The target is a copper-binding protein from Pseudomonadota, or possibly one domain of it: MRLCHIAHAGLLTLMLPLSSLAAAHHGWSSYDARKTIEIEGSLKTLRWANPHGAATVRHDGRDWDVVLAPVARMEARGLTEAMMKPGGTVTLIGYPRTDGTAEMRIERVIVKGKAYELR

The starting binder is a nanobody, numbered sequentially along its chain: QVQLVESGGGSVQAGGSLRLSCVASGDTLNIKRWGWFRQAPGKEREGVAALNLKYDKTYYADSVKGRFTVSLDNAKNTVYLQMNSLKPEDTALYYCAADDFAFMDDGDPDLWQYWGQGTQVTVSA

Co-folded model of the target and the binder:
Amino acid sequence: MRLCHIAHAGLLTLMLPLSSLAAAHHGWSSYDARKTIEIEGSLKTLRWANPHGAATVRHDGRDWDVVLAPVARMEARGLTEAMMKPGGTVTLIGYPRTDGTAEMRIERVIVKGKAYELR
Amino acid sequence: QVQLVESGGGSVQAGGSLRLSCVASGDTLNIKRWGWFRQAPGKEREGVAALNLKYDKTYYADSVKGRFTVSLDNAKNTVYLQMNSLKPEDTALYYCAADDFAFMDDGDPDLWQYWGQGTQVTVSA
């Protein structure tokens, strides 16, 4: 008789904090993810602070309010405040609000040809 | 930098009224929106009311519409929350908030820059 009892595989399910996931979903629900806006230029203002970075940028005759990521995420991915400061050229790629206001949330930034994912 | 100080909290019976005040000091010239948030024990902080000065927009949470009124005295850098017909469910720590950006999602605390320390409102049955 061969022993064929496989010991129970201990499936360790890592439960992500639901509150963190819910916060991420709430932050994007007011933006139209089917419409991508690309803005190339220099930021007018920059807030490099938690809970989210923020900026303003001139685009198509309007001043846009821009939502960035938490500072820790941006820095962990190699994007720094110095790269984003007014005076340098950046490309912002993200989604506009569904209500037509000049506000967008940024998924990706390109600086000197390198892409940094913020999502 | 902006400092926010709330006052006017306290205890009332259900059906009563309170008026909260929040005075801003510091670099107040660039404030684009003012807001009130609340947090009950064991719950997340939620938006209650807000003024967006760029778009001339007022926000209220559904749970407070018709009972609460937000207003601004720009000369005093003071935002108010008039709270009428108070319910036990309104019991919370109430926070004043302000922001130099005019983001339209007024109910989400994650986009607000300046915060007060909070004032307690307790509504007994």
């Amino acid at each position: 008789m061969r022993l064929c009892h496989i010991a129970h595989a201990g499936l360790l399910t890592l439960m992500l904090p639901l509150s963190s996931l819910a916060a991420a979903h709430h932050g994007w629900s007011s933006y139209d993810a089917r419409k991508t806006i690309e803005i190339e230029g220099s930021l007018k203002t920059l807030r490099w602070a938690n809970p989210h970075g923020a900026a303003t940028v001139r685009h198509d005759g309007r001043d846009w309010d821009v939502v960035l990521a938490p500072v820790a995420r941006m820095e962990a991915r190699g994007l720094t405040e110095a790269m984003m400061k007014p005076g340098g050229t950046v490309t912002l790629i993200g989604y506009p609000r569904t209500d037509g206001t000049a506000e967008m949330r940024i998924e990706r930034v390109i600086v000197k040809g390198k892409a940094y994912e913020l999502r | 930098q902006v400092q926010l100080v709330e006052s006017g909290g306290g205890s009332v019976q259900a059906g009563g009224s309170l008026r909260l005040s929040c005075v801003a000091s510091g670099d107040t010239l660039n404030i684009k929106r003012w807001g009130w948030f609340r947090q009950a024990p064991g719950k997340e902080r939620e938006g209650v009311a807000a003024l967006n000065l760029k778009y001339d927009k007022t926000y209220y949470a559904d749970s407070v519409k018709g009972r609460f009124t937000v207003s601004l005295d720009n000369a005093k850098n003071t935002v108010y929350l008039q709270m009428n017909s108070l319910k036990p469910e309104d019991t919370a720590l109430y926070y004043c908030a302000a922001d130099d950006f005019a983001f339209m999602d007024d109910g989400d605390p994650d986009l607000w820059q300046y915060w007060g320390q909070g004032t307690q409102v307790t509504v007994s049955a």

Every structure and binding outcome here comes from prediction, and none has been measured.

We begin with D110G, in the binder's CDR3, where the aspartate only grazes target P51 and H52. Does it leave the target bound more firmly than the starting design, our template, does? No, about as firmly, by prediction. Glycine grazes the same residues, and binder Y55 gains a hydrogen bond to the backbone of target A102. The acidic side chain seems to contribute little, and the template stays.

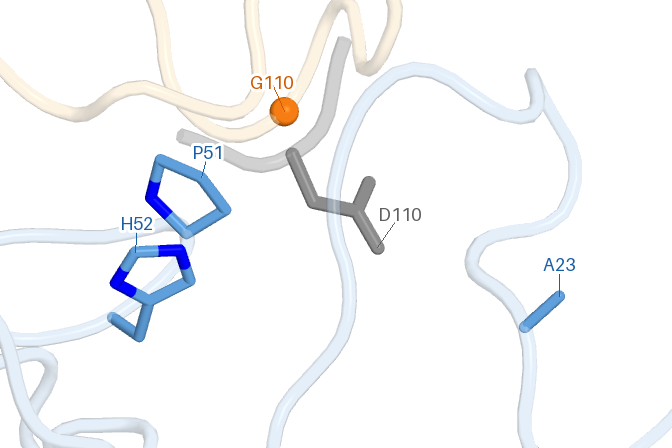
D110G beside target P51 and H52, with the old side chain gray, the new one orange and target residues blue. Throughout, dashed lines are the polar contacts of just the one model drawn; a bond that most other predictions lack is treated as absent in the text.

Binder F103, also in CDR3, rests against target A54, D65, V66, V67 and E103. How is predicted binding affected by F103H? Very negatively. The binder no longer settles into a reliable position. Histidine keeps a ring but is smaller and more polar, so it probably covers these largely greasy strand residues poorly.

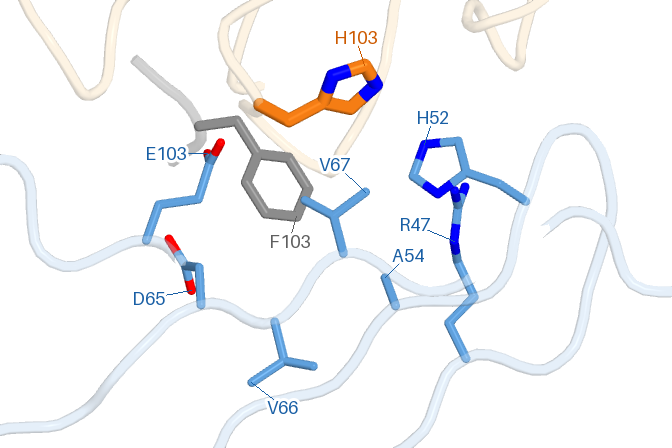
F103H among target A54, D65, V66, V67 and E103.

Next comes F101R+D105I+D108N, all in CDR3. Binder F101 lies on target R47, A54, A55 and T56, while D105 brushes target H26, S30 and R97, and D108 brushes target G27. Does this variant gain or lose predicted affinity? It loses a great deal, and its placement becomes uncertain. An arginine beside target R47 could bring repulsion where a ring once fitted, though the three mutations cannot be separated.

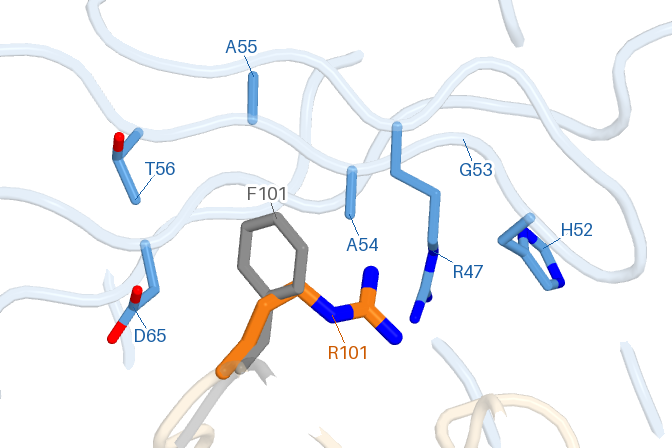
F101R, laid onto the template's pose, near target R47, A54, A55 and T56.

Over in CDR2, binder Y55 leans on target T101. Would you expect Y55W to hold the target more firmly than the template does? Yes, the prediction is firmer binding, and this becomes the template. Tryptophan still leans on T101, while binder D105 gains a hydrogen bond to target S30 and a salt bridge to target R97. The larger ring may seat the binder a little differently, helping those contacts form.

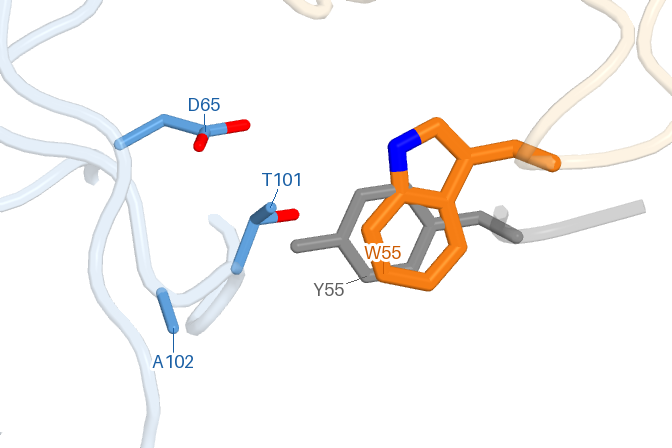
Y55W beside target T101 and A102.

Return to binder F103, on the patch around target A54, V66 and V67. What does F103L do to modelled binding? It harms it badly, leaving no dependable complex. Leucine is hydrophobic, so greasiness alone appears insufficient. Taken with the histidine result, this suggests a need for a broad, flat, nonpolar ring.

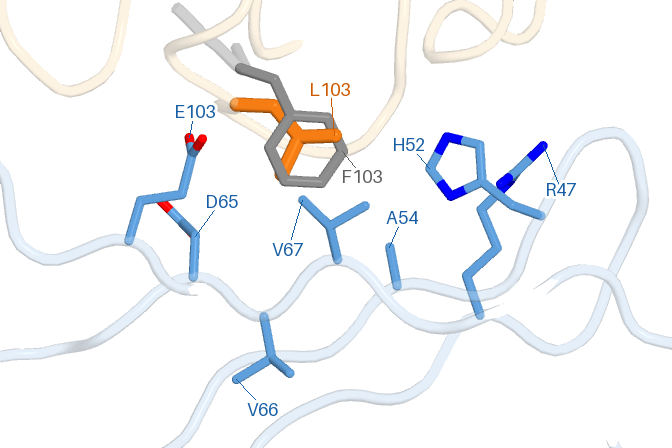
F103L among target A54, D65, V66, V67 and E103.

Now take W55S+D100N+F101L. Binder W55 sits on target T101, D100 just reaches target R47, and F101 covers target R47, A54 and A55. Is predicted affinity gained or lost? Much of it is lost, and the binder finds no clear seat. Removing aromatic surface from both CDR2 and CDR3 is a plausible cause, though no single mutation can take the blame.

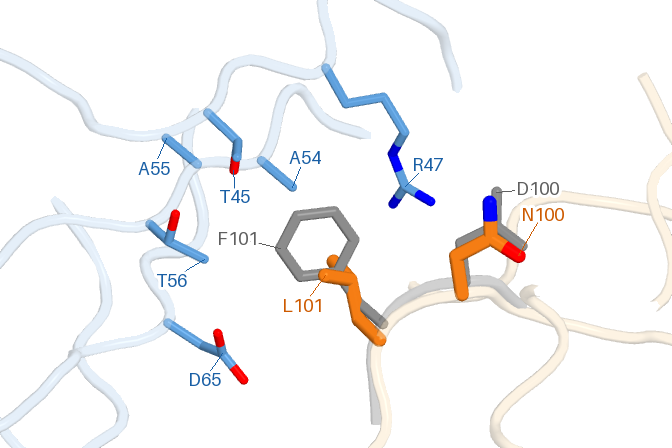
F101L and D100N, laid onto the template's pose, near target R47, A54, A55 and T56.

Binder K54, in CDR2, forms a salt bridge with target D65. Does K54H give a firmer grip than the template has? No, the predicted grip is weaker. Histidine makes no lasting contact with the target. Shorter than lysine and mostly uncharged at neutral pH, it presumably cannot sustain the ion pair.

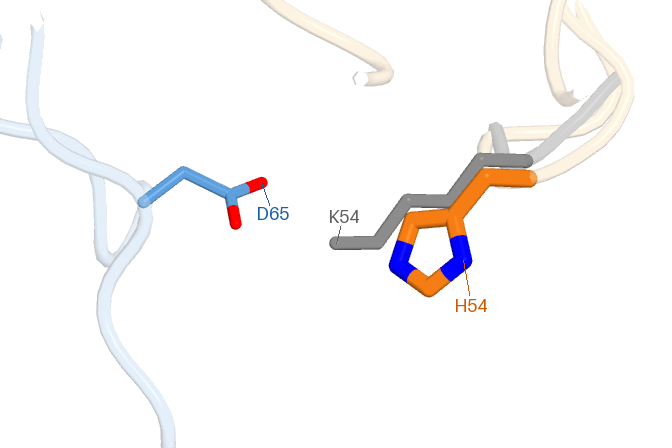
K54H with target D65.

Consider D99S+F103L+D110G. Binder D99, in CDR3, makes a salt bridge with target R47, F103 covers the patch around target V66, and the backbone of D110 now hydrogen-bonds to target H52. How does computed binding respond? Very poorly, with no trustworthy arrangement of the two proteins. F103L alone was enough to do this, so we learn little about its companions.

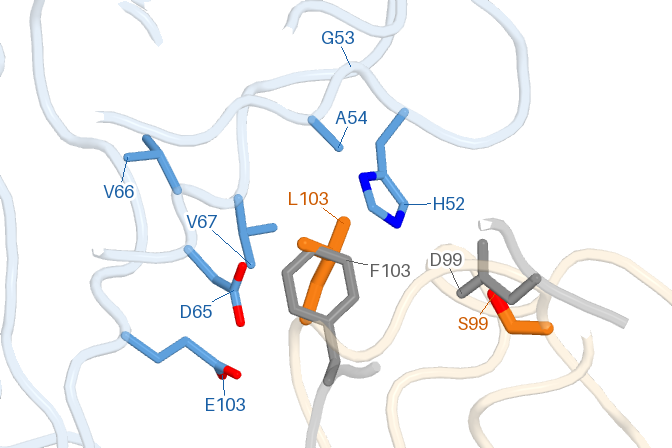
F103L and D99S, with target H52, A54, D65, V66 and V67.

In F103R+D110F+Q113W, the binder residues replaced are the ring on that same patch, the aspartate whose backbone bonds to target H52, and a CDR3 glutamine that lies against target R47 and hydrogen-bonds to it. Does predicted affinity rise or fall? It falls steeply, and the binding position is unresolved. A charged side chain probably suits the nonpolar part of the patch badly, although the two new aromatics could also contribute.

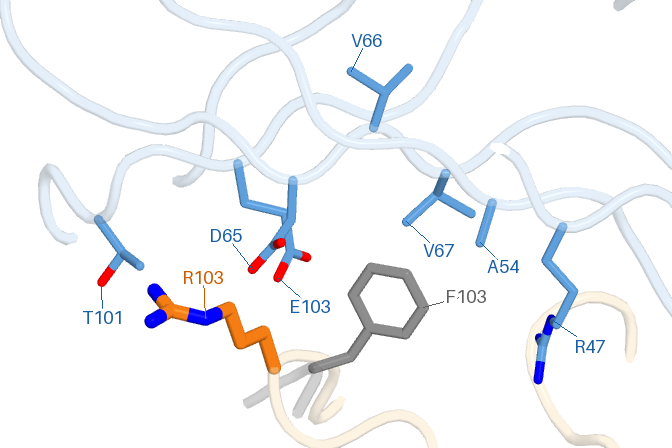
F103R among target A54, D65, V66, V67 and E103.

Binder M104, in CDR3, nestles against target R97 and T101, and its backbone hydrogen-bonds to target E103. Is the target held more firmly with M104G? No, far less firmly in the prediction. The binder shifts, and glycine makes backbone hydrogen bonds to target Y31, R97 and E103. Binder D105 gains contacts with target S30, and D110 pairs with target R105. However, binder D99 loses its bridge to target R47, F101 leaves target A55, and F103 leaves target V66. Methionine likely holds the loop in register, and the new polar contacts apparently cannot compensate for its loss.

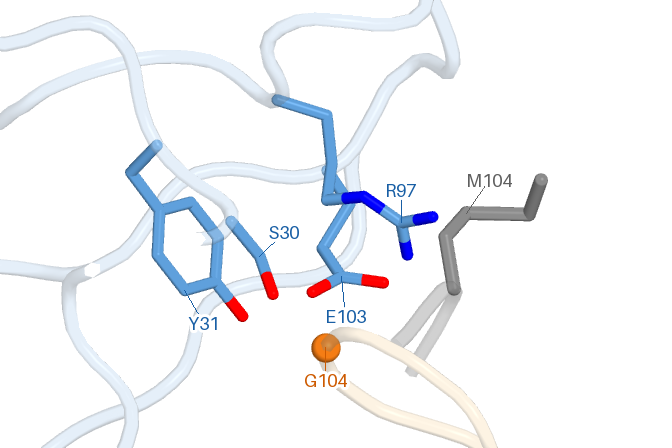
M104G, with the old binder laid onto the new pose, near target S30, Y31, R97 and E103.

Back at binder K54 and its salt bridge to target D65, how is predicted binding affected by K54R? It isn't, really. Arginine makes the same bridge, and the template keeps its lysine. Set beside histidine, this suggests that a long, positively charged side chain is what counts.

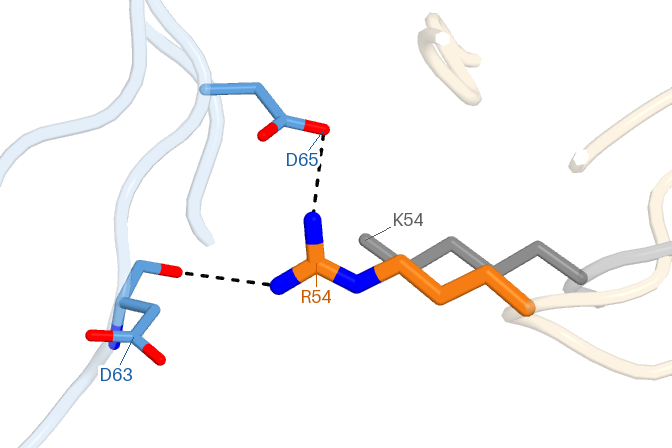
K54R near target D63 and D65.

Binder L111, in CDR3, rests on target H52. Does L111P gain or lose modelled affinity? It loses heavily, and no convincing complex emerges. Proline restricts the backbone and removes its amide hydrogen, so it may distort the loop right next to binder D110, whose backbone bonds to the same histidine.

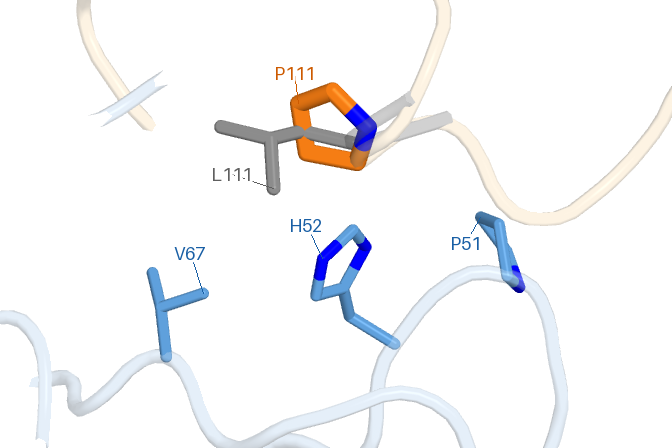
L111P, laid onto the template's pose, near target P51, H52 and V67.

The next round is D99E+D100N+F103A. Binder D99 pairs with target R47, D100 skims it, and F103 lies across the patch around target V66. Should this variant bind more firmly than the template? No, it is predicted to bind much less firmly, without a settled position. The first two mutations are chemically mild, so stripping the ring down to a methyl group is the likeliest cause, though it is not isolated here.

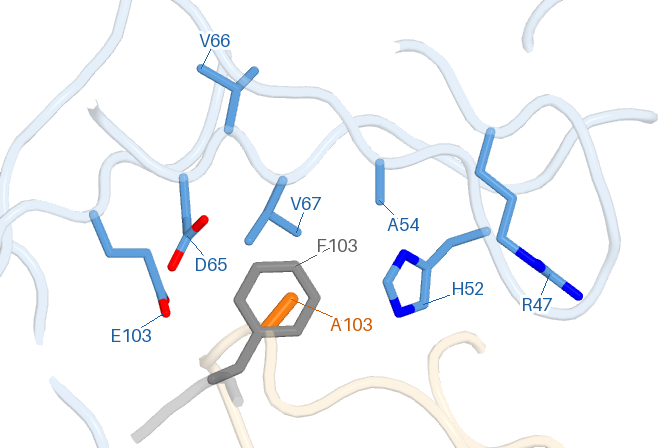
F103A among target A54, D65, V66, V67 and E103.

Binder Q113 both hydrogen-bonds to target R47 and lies against it. What is the predicted effect of Q113F on binding? Positive, and the mutation joins the template. Phenylalanine gives up the hydrogen bond but stays against R47 and reaches target A49, while binder L111 slips off target H52. An aromatic face can lie well along an arginine, and that added surface may outweigh the lost contacts.

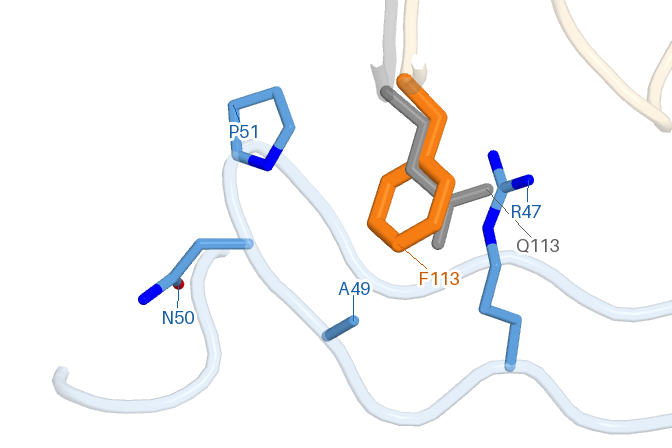
Q113F beside target R47, A49 and P51.

Now try W55Y+D99S+L111Q. Binder W55 sits on target T101, D99 bridges to target R47, and L111 now touches target V67. Is affinity predicted to be gained or lost? It is gained, and all three mutations enter the template. The restored tyrosine keeps T101 and hydrogen-bonds to the backbone of target A102. Serine has no stable partner, and glutamine hydrogen-bonds to target H52.

Elsewhere, binder K54 bonds to the backbone of target D63, the backbone of binder A102 bonds to target D65, and binder D110 settles against target P51. Binder D105 loses its bond to target S30, and F113 leaves target A49. The new hydrogen bonds may more than repay the lost salt bridge, but the credit belongs to the set.

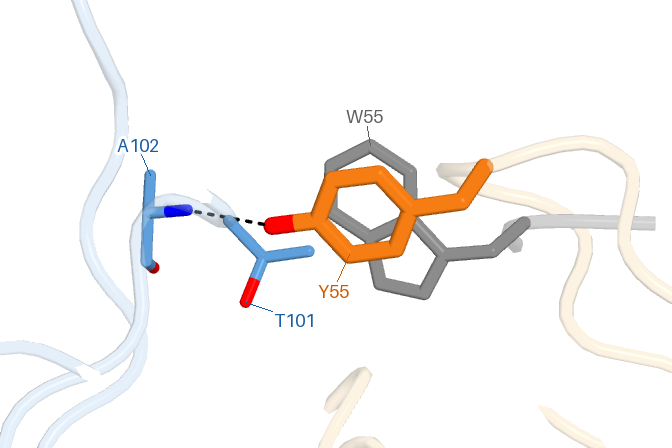
W55Y beside target T101 and A102.

What about T28I+Q111L+F113Q? Binder T28, in CDR1, has no regular contact with the target, Q111 bonds to target H52, and F113 now spreads over target R47, P51, H52 and A54. Is the predicted hold firmer than the template's? No, it is far weaker, and the binder's position is in doubt. Positions 111 and 113 have merely regained their starting residues, but binder D99 is no longer there to pair with target R47. That may leave this side poorly anchored, though an effect of T28I cannot be excluded.

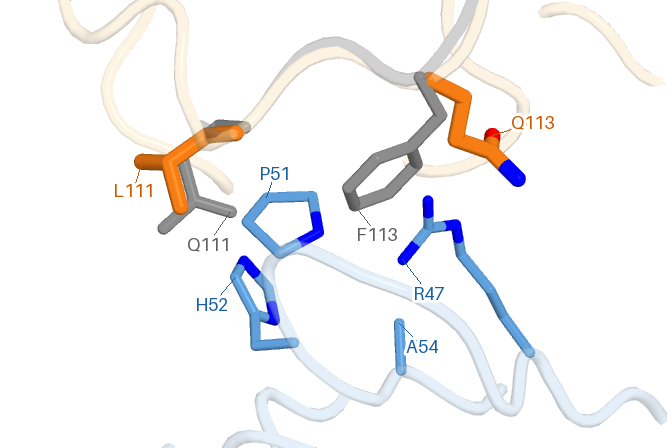
F113Q and Q111L, laid onto the template's pose, near target R47, P51, H52 and A54.

Binder Y55 lies on target T101 and hydrogen-bonds to the backbone of target A102. How does Y55A affect computed binding? Very negatively, with no credible placement left. Alanine can make neither contact as tyrosine does. Since tryptophan also serves here, the large ring probably matters more than the hydroxyl.

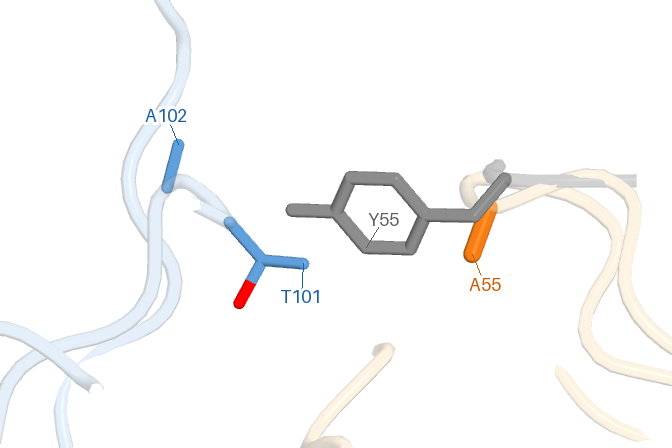
Y55A, laid onto the template's pose, near target T101 and A102.

The best design overall carries D99S+L111Q+Q113F relative to the start. It is predicted to bind far better than the starting nanobody, and its interface is modelled with confidence: QVQLVESGGGSVQAGGSLRLSCVASGDTLNIKRWGWFRQAPGKEREGVAALNLKYDKTYYADSVKGRFTVSLDNAKNTVYLQMNSLKPEDTALYYCAASDFAFMDDGDPDQWFYWGQGTQVTVSA

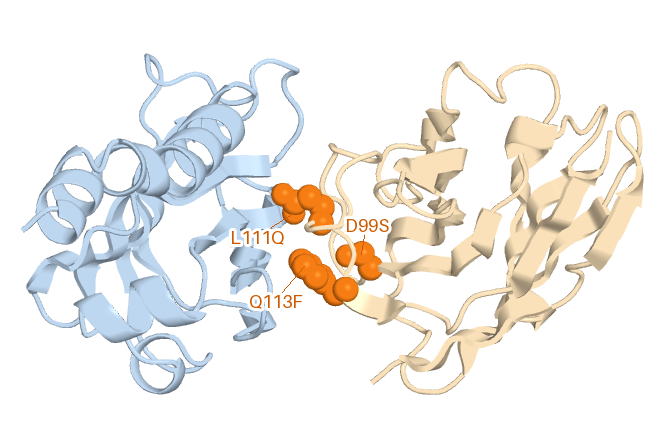
The whole final complex, with the target pale blue, the binder pale orange and the side chains that differ from the start as orange spheres.

So what does this target want? The predictions favor aromatic rings laid over its strands and neighboring loops. Binder position 103 needs phenylalanine, among the residues tried, to cover target A54, V66 and V67. Phenylalanine at 113 suits target R47, P51 and H52, and tyrosine or tryptophan at 55 suits target T101. Binder F101, over target R47 and A54 to T56, also looks worth keeping, although it was only ever changed alongside other residues. Methionine at 104 appears to steady the loop against target R97 and T101.

Around this core, the predictions favor lysine or arginine at binder position 54, facing target D65. Glutamine at 111 offers a hydrogen bond to target H52, and in that setting the salt bridge from binder position 99 is dispensable. They argue against smaller or more polar residues at 103, alanine at 55, histidine at 54, glycine at 104 and proline at 111.